# Side-chain substitutions in a minibinder against a helix-turn-helix regulator

The target was a helix-turn-helix transcriptional regulator from an Actinomycetes bacterium. Its largely helical site included the stretches from Asp9 to Glu25 and from Phe79 to Glu97.

Target sequence: MVQYSTTVDRAFAALADPTRRAVLERLGSGSATISELAEPFGMSLTGMKKHIRLLEEARLVTTEKVGRVRRCMLAPYAFKGISTWLQRLDRFAHVVEQTKGDR

Starting binder, 69 residues in four helices: MKTKKEKVEEEFIEFVKNGGVRRILEKFENAKTLSEKLDVLKEASKFMANFFKKIKEAGDEELLKKLLQ

Predicted starting complex, target first:
Amino acid sequence: MVQYSTTVDRAFAALADPTRRAVLERLGSGSATISELAEPFGMSLTGMKKHIRLLEEARLVTTEKVGRVRRCMLAPYAFKGISTWLQRLDRFAHVVEQTKGDR
Amino acid sequence: MKTKKEKVEEEFIEFVKNGGVRRILEKFENAKTLSEKLDVLKEASKFMANFFKKIKEAGDEELLKKLLQ
């Protein structure tokens, strides 16, 4: 089972990069091919593919192959996982204290 | 003298008790556009990534499991 929080760890790491944040902002306006995403940054296709892979692993982006090209789009509910996890984390302060055993 | 594990756990508990997570959540829920949500998460991501790194370096598998459940 892929833990929800493991994906959140990857999401926070992915979001720390300004290029990946800019890619997400662009995808908020609609899907794009990797070439279309790479062009404004002056980035190689290989470089953009690496960013997309990290975003996909973080479940912030999904891709699909349409003919010979790969289209990237914002994942359905991309930020719902982060929101849900933050709500759980706020409640889990009690759990951390119980793990220490003295409170 | 506190262990590395104990120091990380105390830092995390203090952050949550002082409303650090709640502030991030409120800002995120109040954000109306994708750009605003990303701005909130930009600050949060740097801070939370640092916590995850510290927890992993301290070897606190129990806390890590609880956070990643």

All structures were modeled, and every effect on binding is a prediction rather than a measurement. Each round made substitutions in the best binder so far, called the reference.

## Round 1: Tyr for Phe12, Asn for Phe28, Tyr for Leu63

Tyrosine in place of Phe12, asparagine in place of Phe28 and tyrosine in place of Leu63 left the predicted hold far looser. Binder Phe12 had rested on target Leu89, and Phe28 on target Phe79 and Ser83, while Leu63 had no steady partner. Added polarity may have spoiled this packing, but the variant could not be placed reliably.

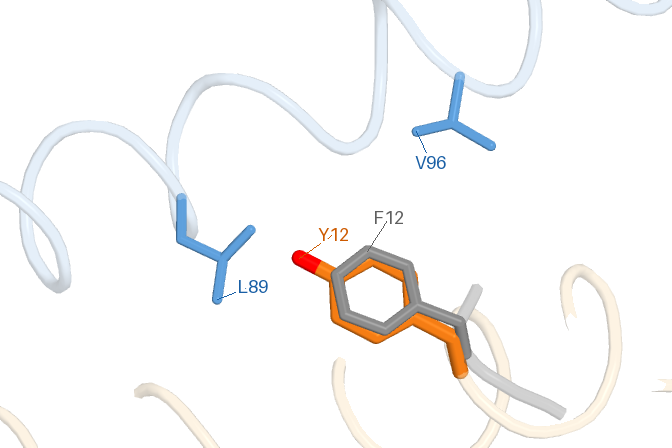
Tyrosine (orange) in place of Phe12 (gray), overlaid on the earlier pose, with target Leu89 and Val96 (blue). These views use one predicted model apiece and draw its polar contacts as dashes; the description keeps to bonds found in a majority of the models.

## Round 2: Tyr for Phe28, Phe for Glu29, Ala for Leu34

The modeled interaction suffered greatly with tyrosine in place of Phe28, phenylalanine in place of Glu29 and alanine in place of Leu34. Binder Phe28 and Leu34 had both covered target Phe79, and Glu29 had hydrogen-bonded to target Gln87. No dependable binding arrangement emerged to show which substitution mattered.

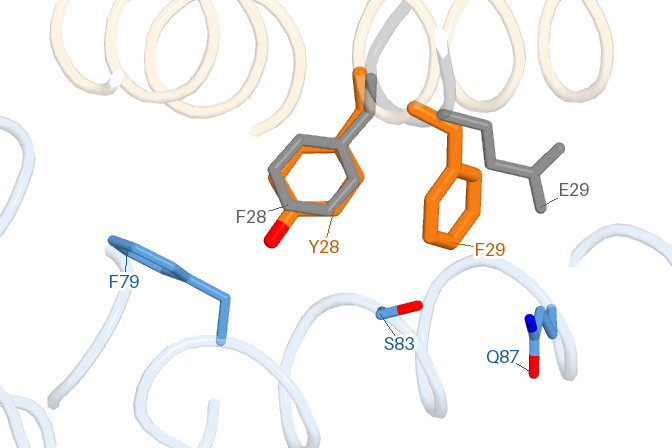
Tyrosine in place of Phe28 and phenylalanine in place of Glu29, with target Phe79, Ser83 and Gln87.

## Round 3: His for Leu25, Phe for Lys56

In silico, histidine in place of Leu25 with phenylalanine in place of Lys56 lowered affinity. Binder Leu25 had lain against target Leu86 and Gln87, and Lys56 had formed a salt bridge with target Asp9. Either the more polar histidine or the lost charge could have hurt, but the variant's position was uncertain.

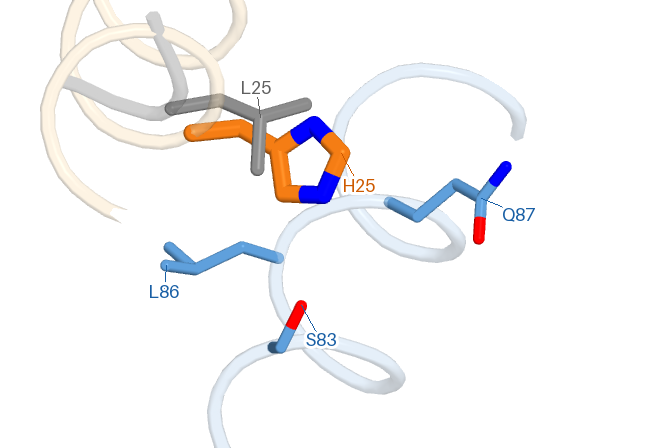
Histidine in place of Leu25, with target Ser83, Leu86 and Gln87.

## Round 4: Ile for Val21

When isoleucine was introduced in place of Val21, predicted binding stayed about the same. Both side chains met target Leu86, Leu89 and Asp90, so the extra carbon apparently added little. The starting binder remained the reference.

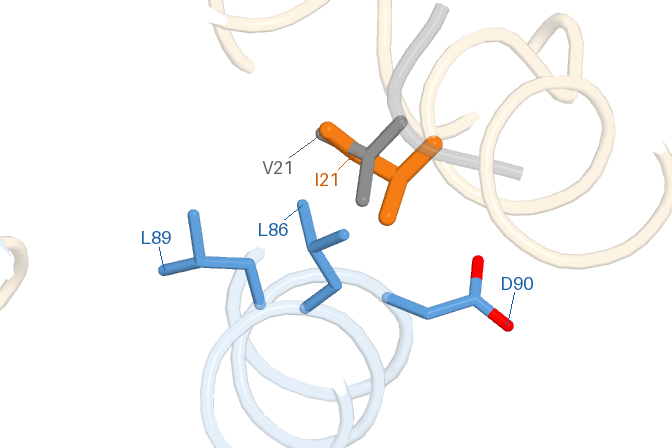
Isoleucine in place of Val21, with target Leu86, Leu89 and Asp90.

## Round 5: Gln for Glu10, Asn for Arg22

Glutamine in place of Glu10 and asparagine in place of Arg22 left the modeled hold essentially as it was. Binder position 10 had no steady partner either way. Asn22 only grazed target Asp90, with which the arginine had paired, suggesting that this salt bridge was dispensable here.

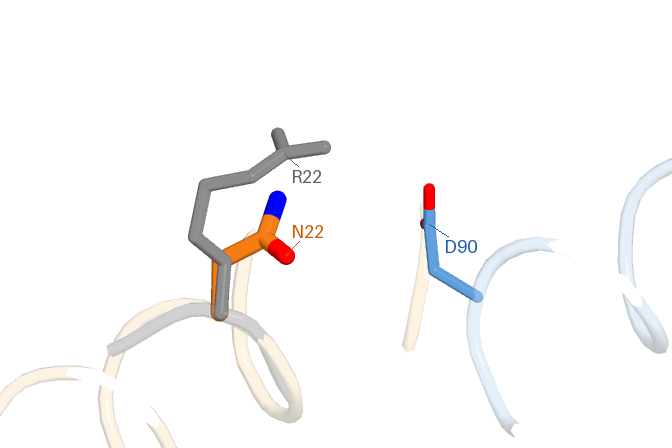
Asparagine in place of Arg22, with target Asp90.

## Round 6: Ile for Leu67

The predicted interaction benefited from isoleucine in place of Leu67. This residue of binder helix 4 kept its backbone hydrogen bond to target Trp85 and newly packed against target Leu89, which its different branching probably suited. The variant became the reference.

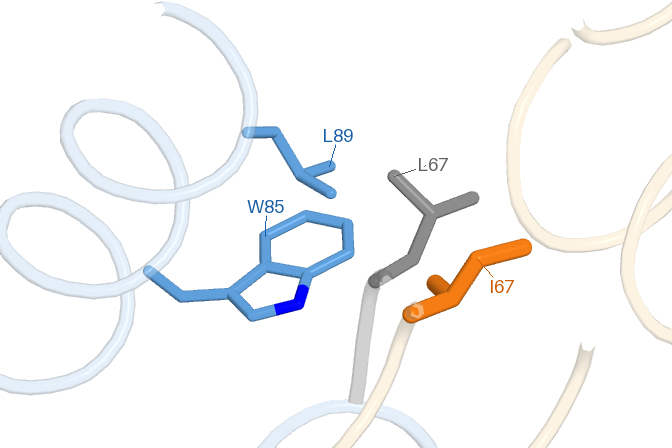
Isoleucine in place of Leu67, with target Trp85 and Leu89.

## Round 7: Phe for Ile13

In silico, phenylalanine in place of Ile13 hardly altered affinity. The isoleucine, on binder helix 1, had touched target Val96, whereas the ring found no steady partner. The substitution was not retained.

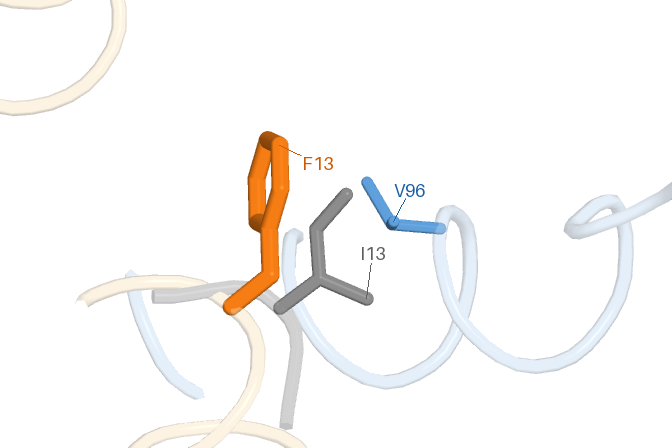
Phenylalanine in place of Ile13, with target Val96.

## Round 8: Leu for Ala49

With leucine in place of Ala49, predicted binding improved. The alanine, on binder helix 3, had made no lasting contact, but leucine reached target Phe12, and binder Met48 now met target Leu89. This added hydrophobic packing seemingly outweighed the loss of binder Lys56's salt bridge to target Asp9. Leu49 was carried forward.

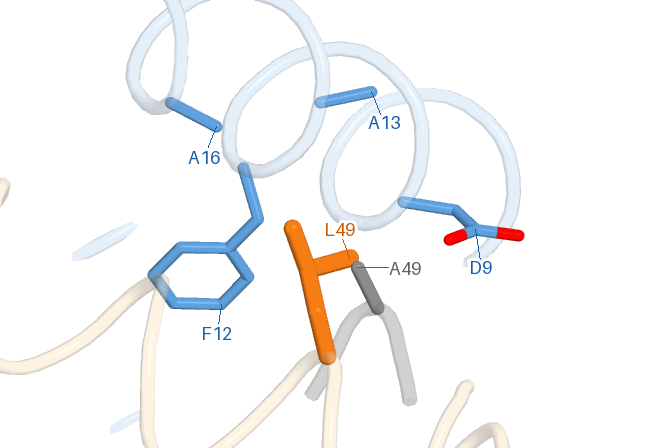
Leucine in place of Ala49, with target Asp9, Phe12, Ala13 and Ala16.

## Round 9: Gln for Arg22, Ile for Leu41

Glutamine in place of Arg22 and isoleucine in place of Leu41 loosened the predicted hold. Binder Gln22 gave up the salt bridge to target Asp90, although a similar loss had been tolerated in round 5. Ile41 kept leucine's contacts with target Leu15, Phe79 and Ile82 and added target Phe12. The contacts did not clearly explain the decline.

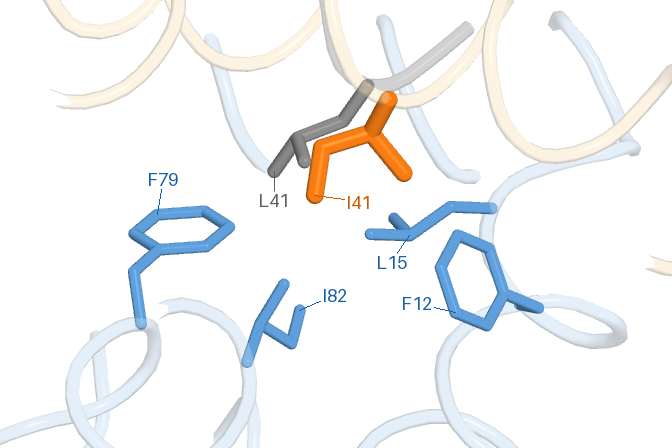
Isoleucine in place of Leu41, with target Phe12, Leu15, Phe79 and Ile82.

## Round 10: Gln for Phe28, Tyr for Lys42

The computed interaction suffered badly with glutamine in place of Phe28 and tyrosine in place of Lys42. Binder Gln28 hydrogen-bonded to target Ser83 but no longer covered target Phe79. Tyr42 lay on target Phe12, Leu15 and Ala16, whereas the lysine had sat by target Arg21. Lost aromatic packing at 28 or excess bulk at 42 could have been responsible.

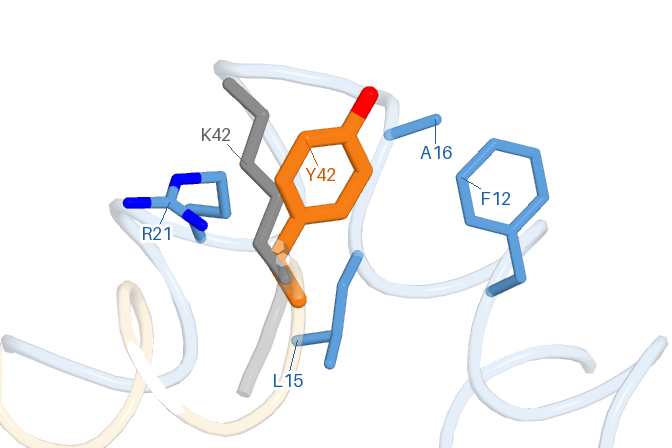
Tyrosine in place of Lys42, the old binder overlaid on the new pose, with target Phe12, Leu15, Ala16 and Arg21.

## Round 11: Arg for Glu9, Phe for Ile13

In silico, arginine in place of Glu9 with phenylalanine in place of Ile13 raised affinity. Binder Glu9 had paired with target Lys100, while Arg9 had no steady partner. Ile13 by now only brushed target Val96, and Phe13 settled against target Phe92. That aromatic contact may have helped, but Phe13 alone had been neutral in an earlier reference, so credit could not be assigned. Both substitutions were kept.

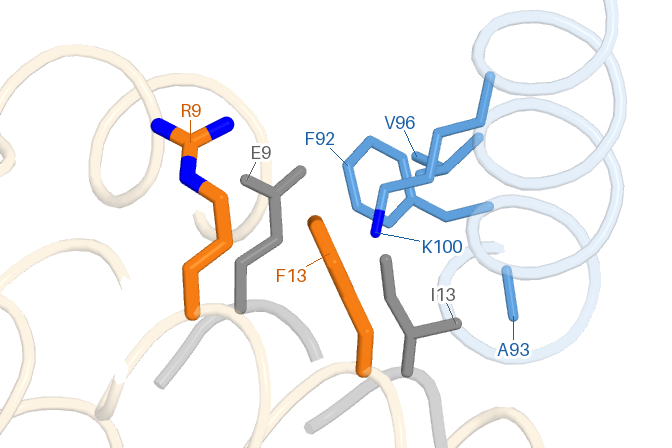
Phenylalanine in place of Ile13 and arginine in place of Glu9, with target Phe92, Ala93, Val96 and Lys100.

## Round 12: Thr for Leu38, Gln for Lys66

When threonine was introduced in place of Leu38 and glutamine in place of Lys66, predicted binding weakened sharply. Binder Leu38 had packed against target Leu24, Glu25 and Phe79. Threonine touched target Arg21 and hydrogen-bonded to Glu25 but abandoned the hydrophobic partners. Gln66 also largely lost the lysine's contact with target Phe92. The new hydrogen bond was probably poor compensation.

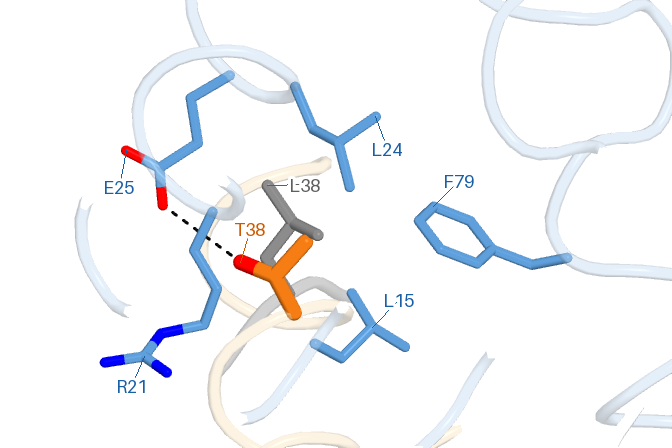
Threonine in place of Leu38, with target Leu15, Arg21, Leu24, Glu25 and Phe79.

## Round 13: Gly for Lys42, Ala for Ser45, Glu for Phe47

Glycine in place of Lys42, alanine in place of Ser45 and glutamate in place of Phe47 tightened the modeled hold. Glycine removed a positive charge beside target Arg21, although binder Lys46 now approached that residue. Ser45 had touched only target Phe12, while alanine also met target Leu15 and Ala16. Binder position 47 stayed out of steady contact. Small, nonpolar residues plausibly let helix 3 fit more snugly, though none was tested alone. The variant became the reference.

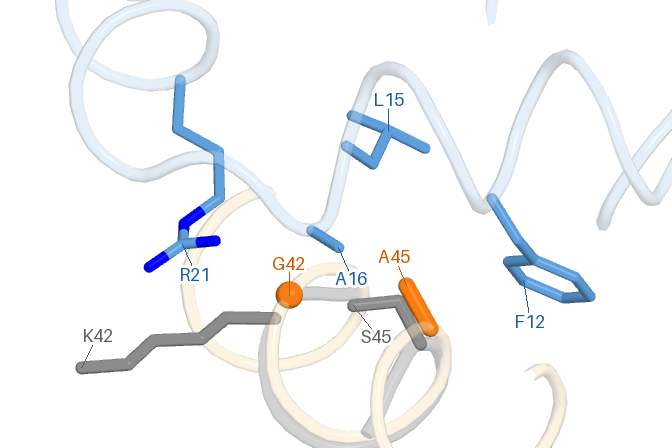
Alanine in place of Ser45 and glycine in place of Lys42, with target Phe12, Leu15, Ala16 and Arg21.

## Round 14: Met for Leu25

The predicted interaction was essentially unaffected by methionine in place of Leu25. Both packed against target Leu86 and Gln87, suggesting that either hydrophobic side chain served. Leucine stayed.

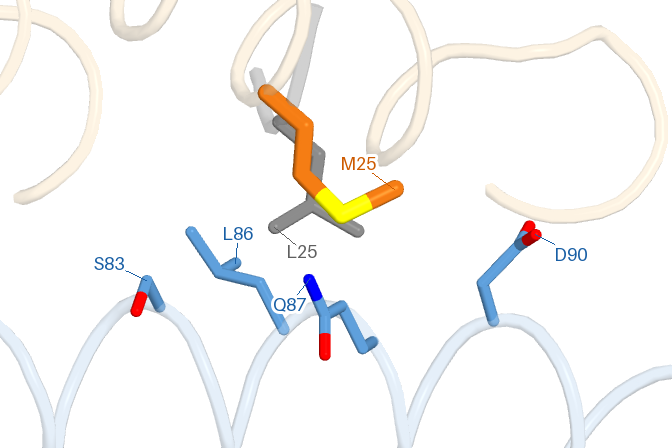
Methionine in place of Leu25, with target Ser83, Leu86, Gln87 and Asp90.

## Round 15: Leu for Ile24

In silico, leucine in place of Ile24 left affinity about level. The isoleucine only skimmed target Leu86 in this reference and leucine had no steady partner, so little was apparently at stake. Isoleucine stayed.

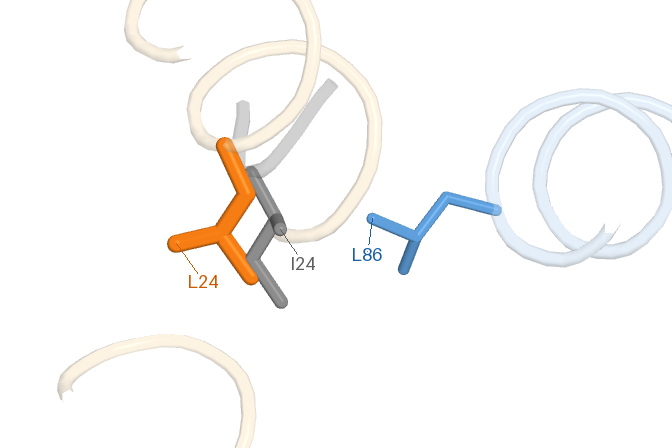
Leucine in place of Ile24, with target Leu86.

## Round 16: Lys for Leu41

With lysine in place of Leu41, predicted binding weakened greatly. Leucine had nestled among target Leu15, Phe79 and Ile82. Lysine retained only Phe79, and binder Phe28 and Leu34 lost their contact with that ring. A charge in this hydrophobic cluster likely disrupted the surrounding packing too.

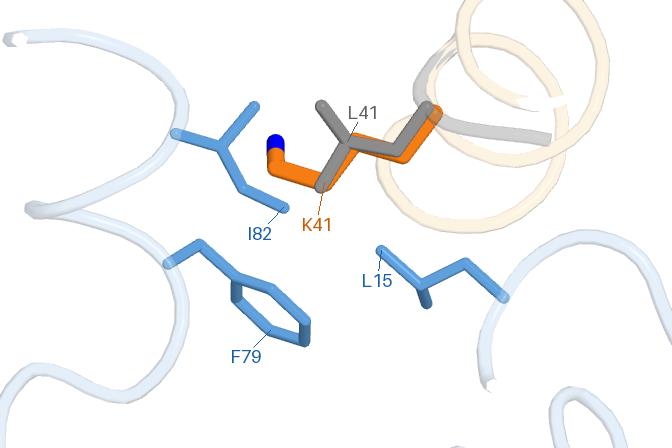
Lysine in place of Leu41, with target Leu15, Phe79 and Ile82.

## The resulting design

The round 13 variant was the best overall, carrying Arg9, Phe13, Gly42, Ala45, Glu47, Leu49 and Ile67. Its interface was modeled with confidence, and it was predicted to bind far better than the starting binder.

Final sequence: MKTKKEKVREEFFEFVKNGGVRRILEKFENAKTLSEKLDVLGEAAKEMLNFFKKIKEAGDEELLKKILQ

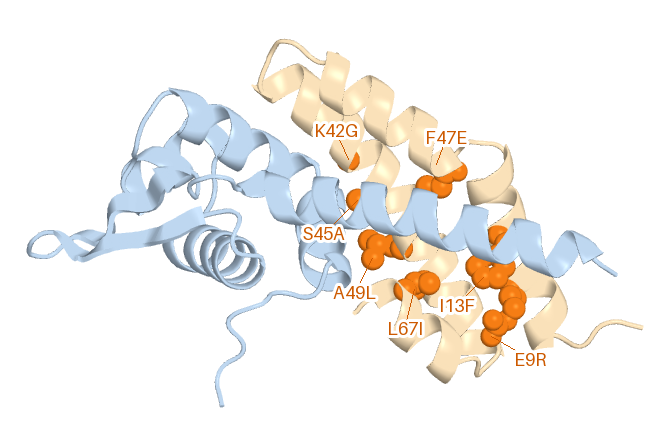
The final complex, with the target pale blue, the binder pale orange and side chains that differ from the start as orange spheres.

## What the target wants from a binder

The predictions favored hydrophobic coverage of target Phe79 and its neighbors by binder Phe28, Leu34, Leu38 and Leu41. Around target Phe12, they favored leucine at binder position 49 and, as part of a combined change, small residues at 42 and 45. Along the target's Trp85 to Val96 stretch, they favored isoleucine at binder position 67, accepted valine or isoleucine at 21 and leucine or methionine at 25, and retained phenylalanines at 12 and 13.

The clearest thing to avoid was a charge at binder position 41. More polar residues at 28 or 38 also accompanied large predicted losses, though always alongside other substitutions. Individual salt bridges could be lost without a predicted penalty, whereas new hydrogen bonds did not rescue variants that gave up hydrophobic packing.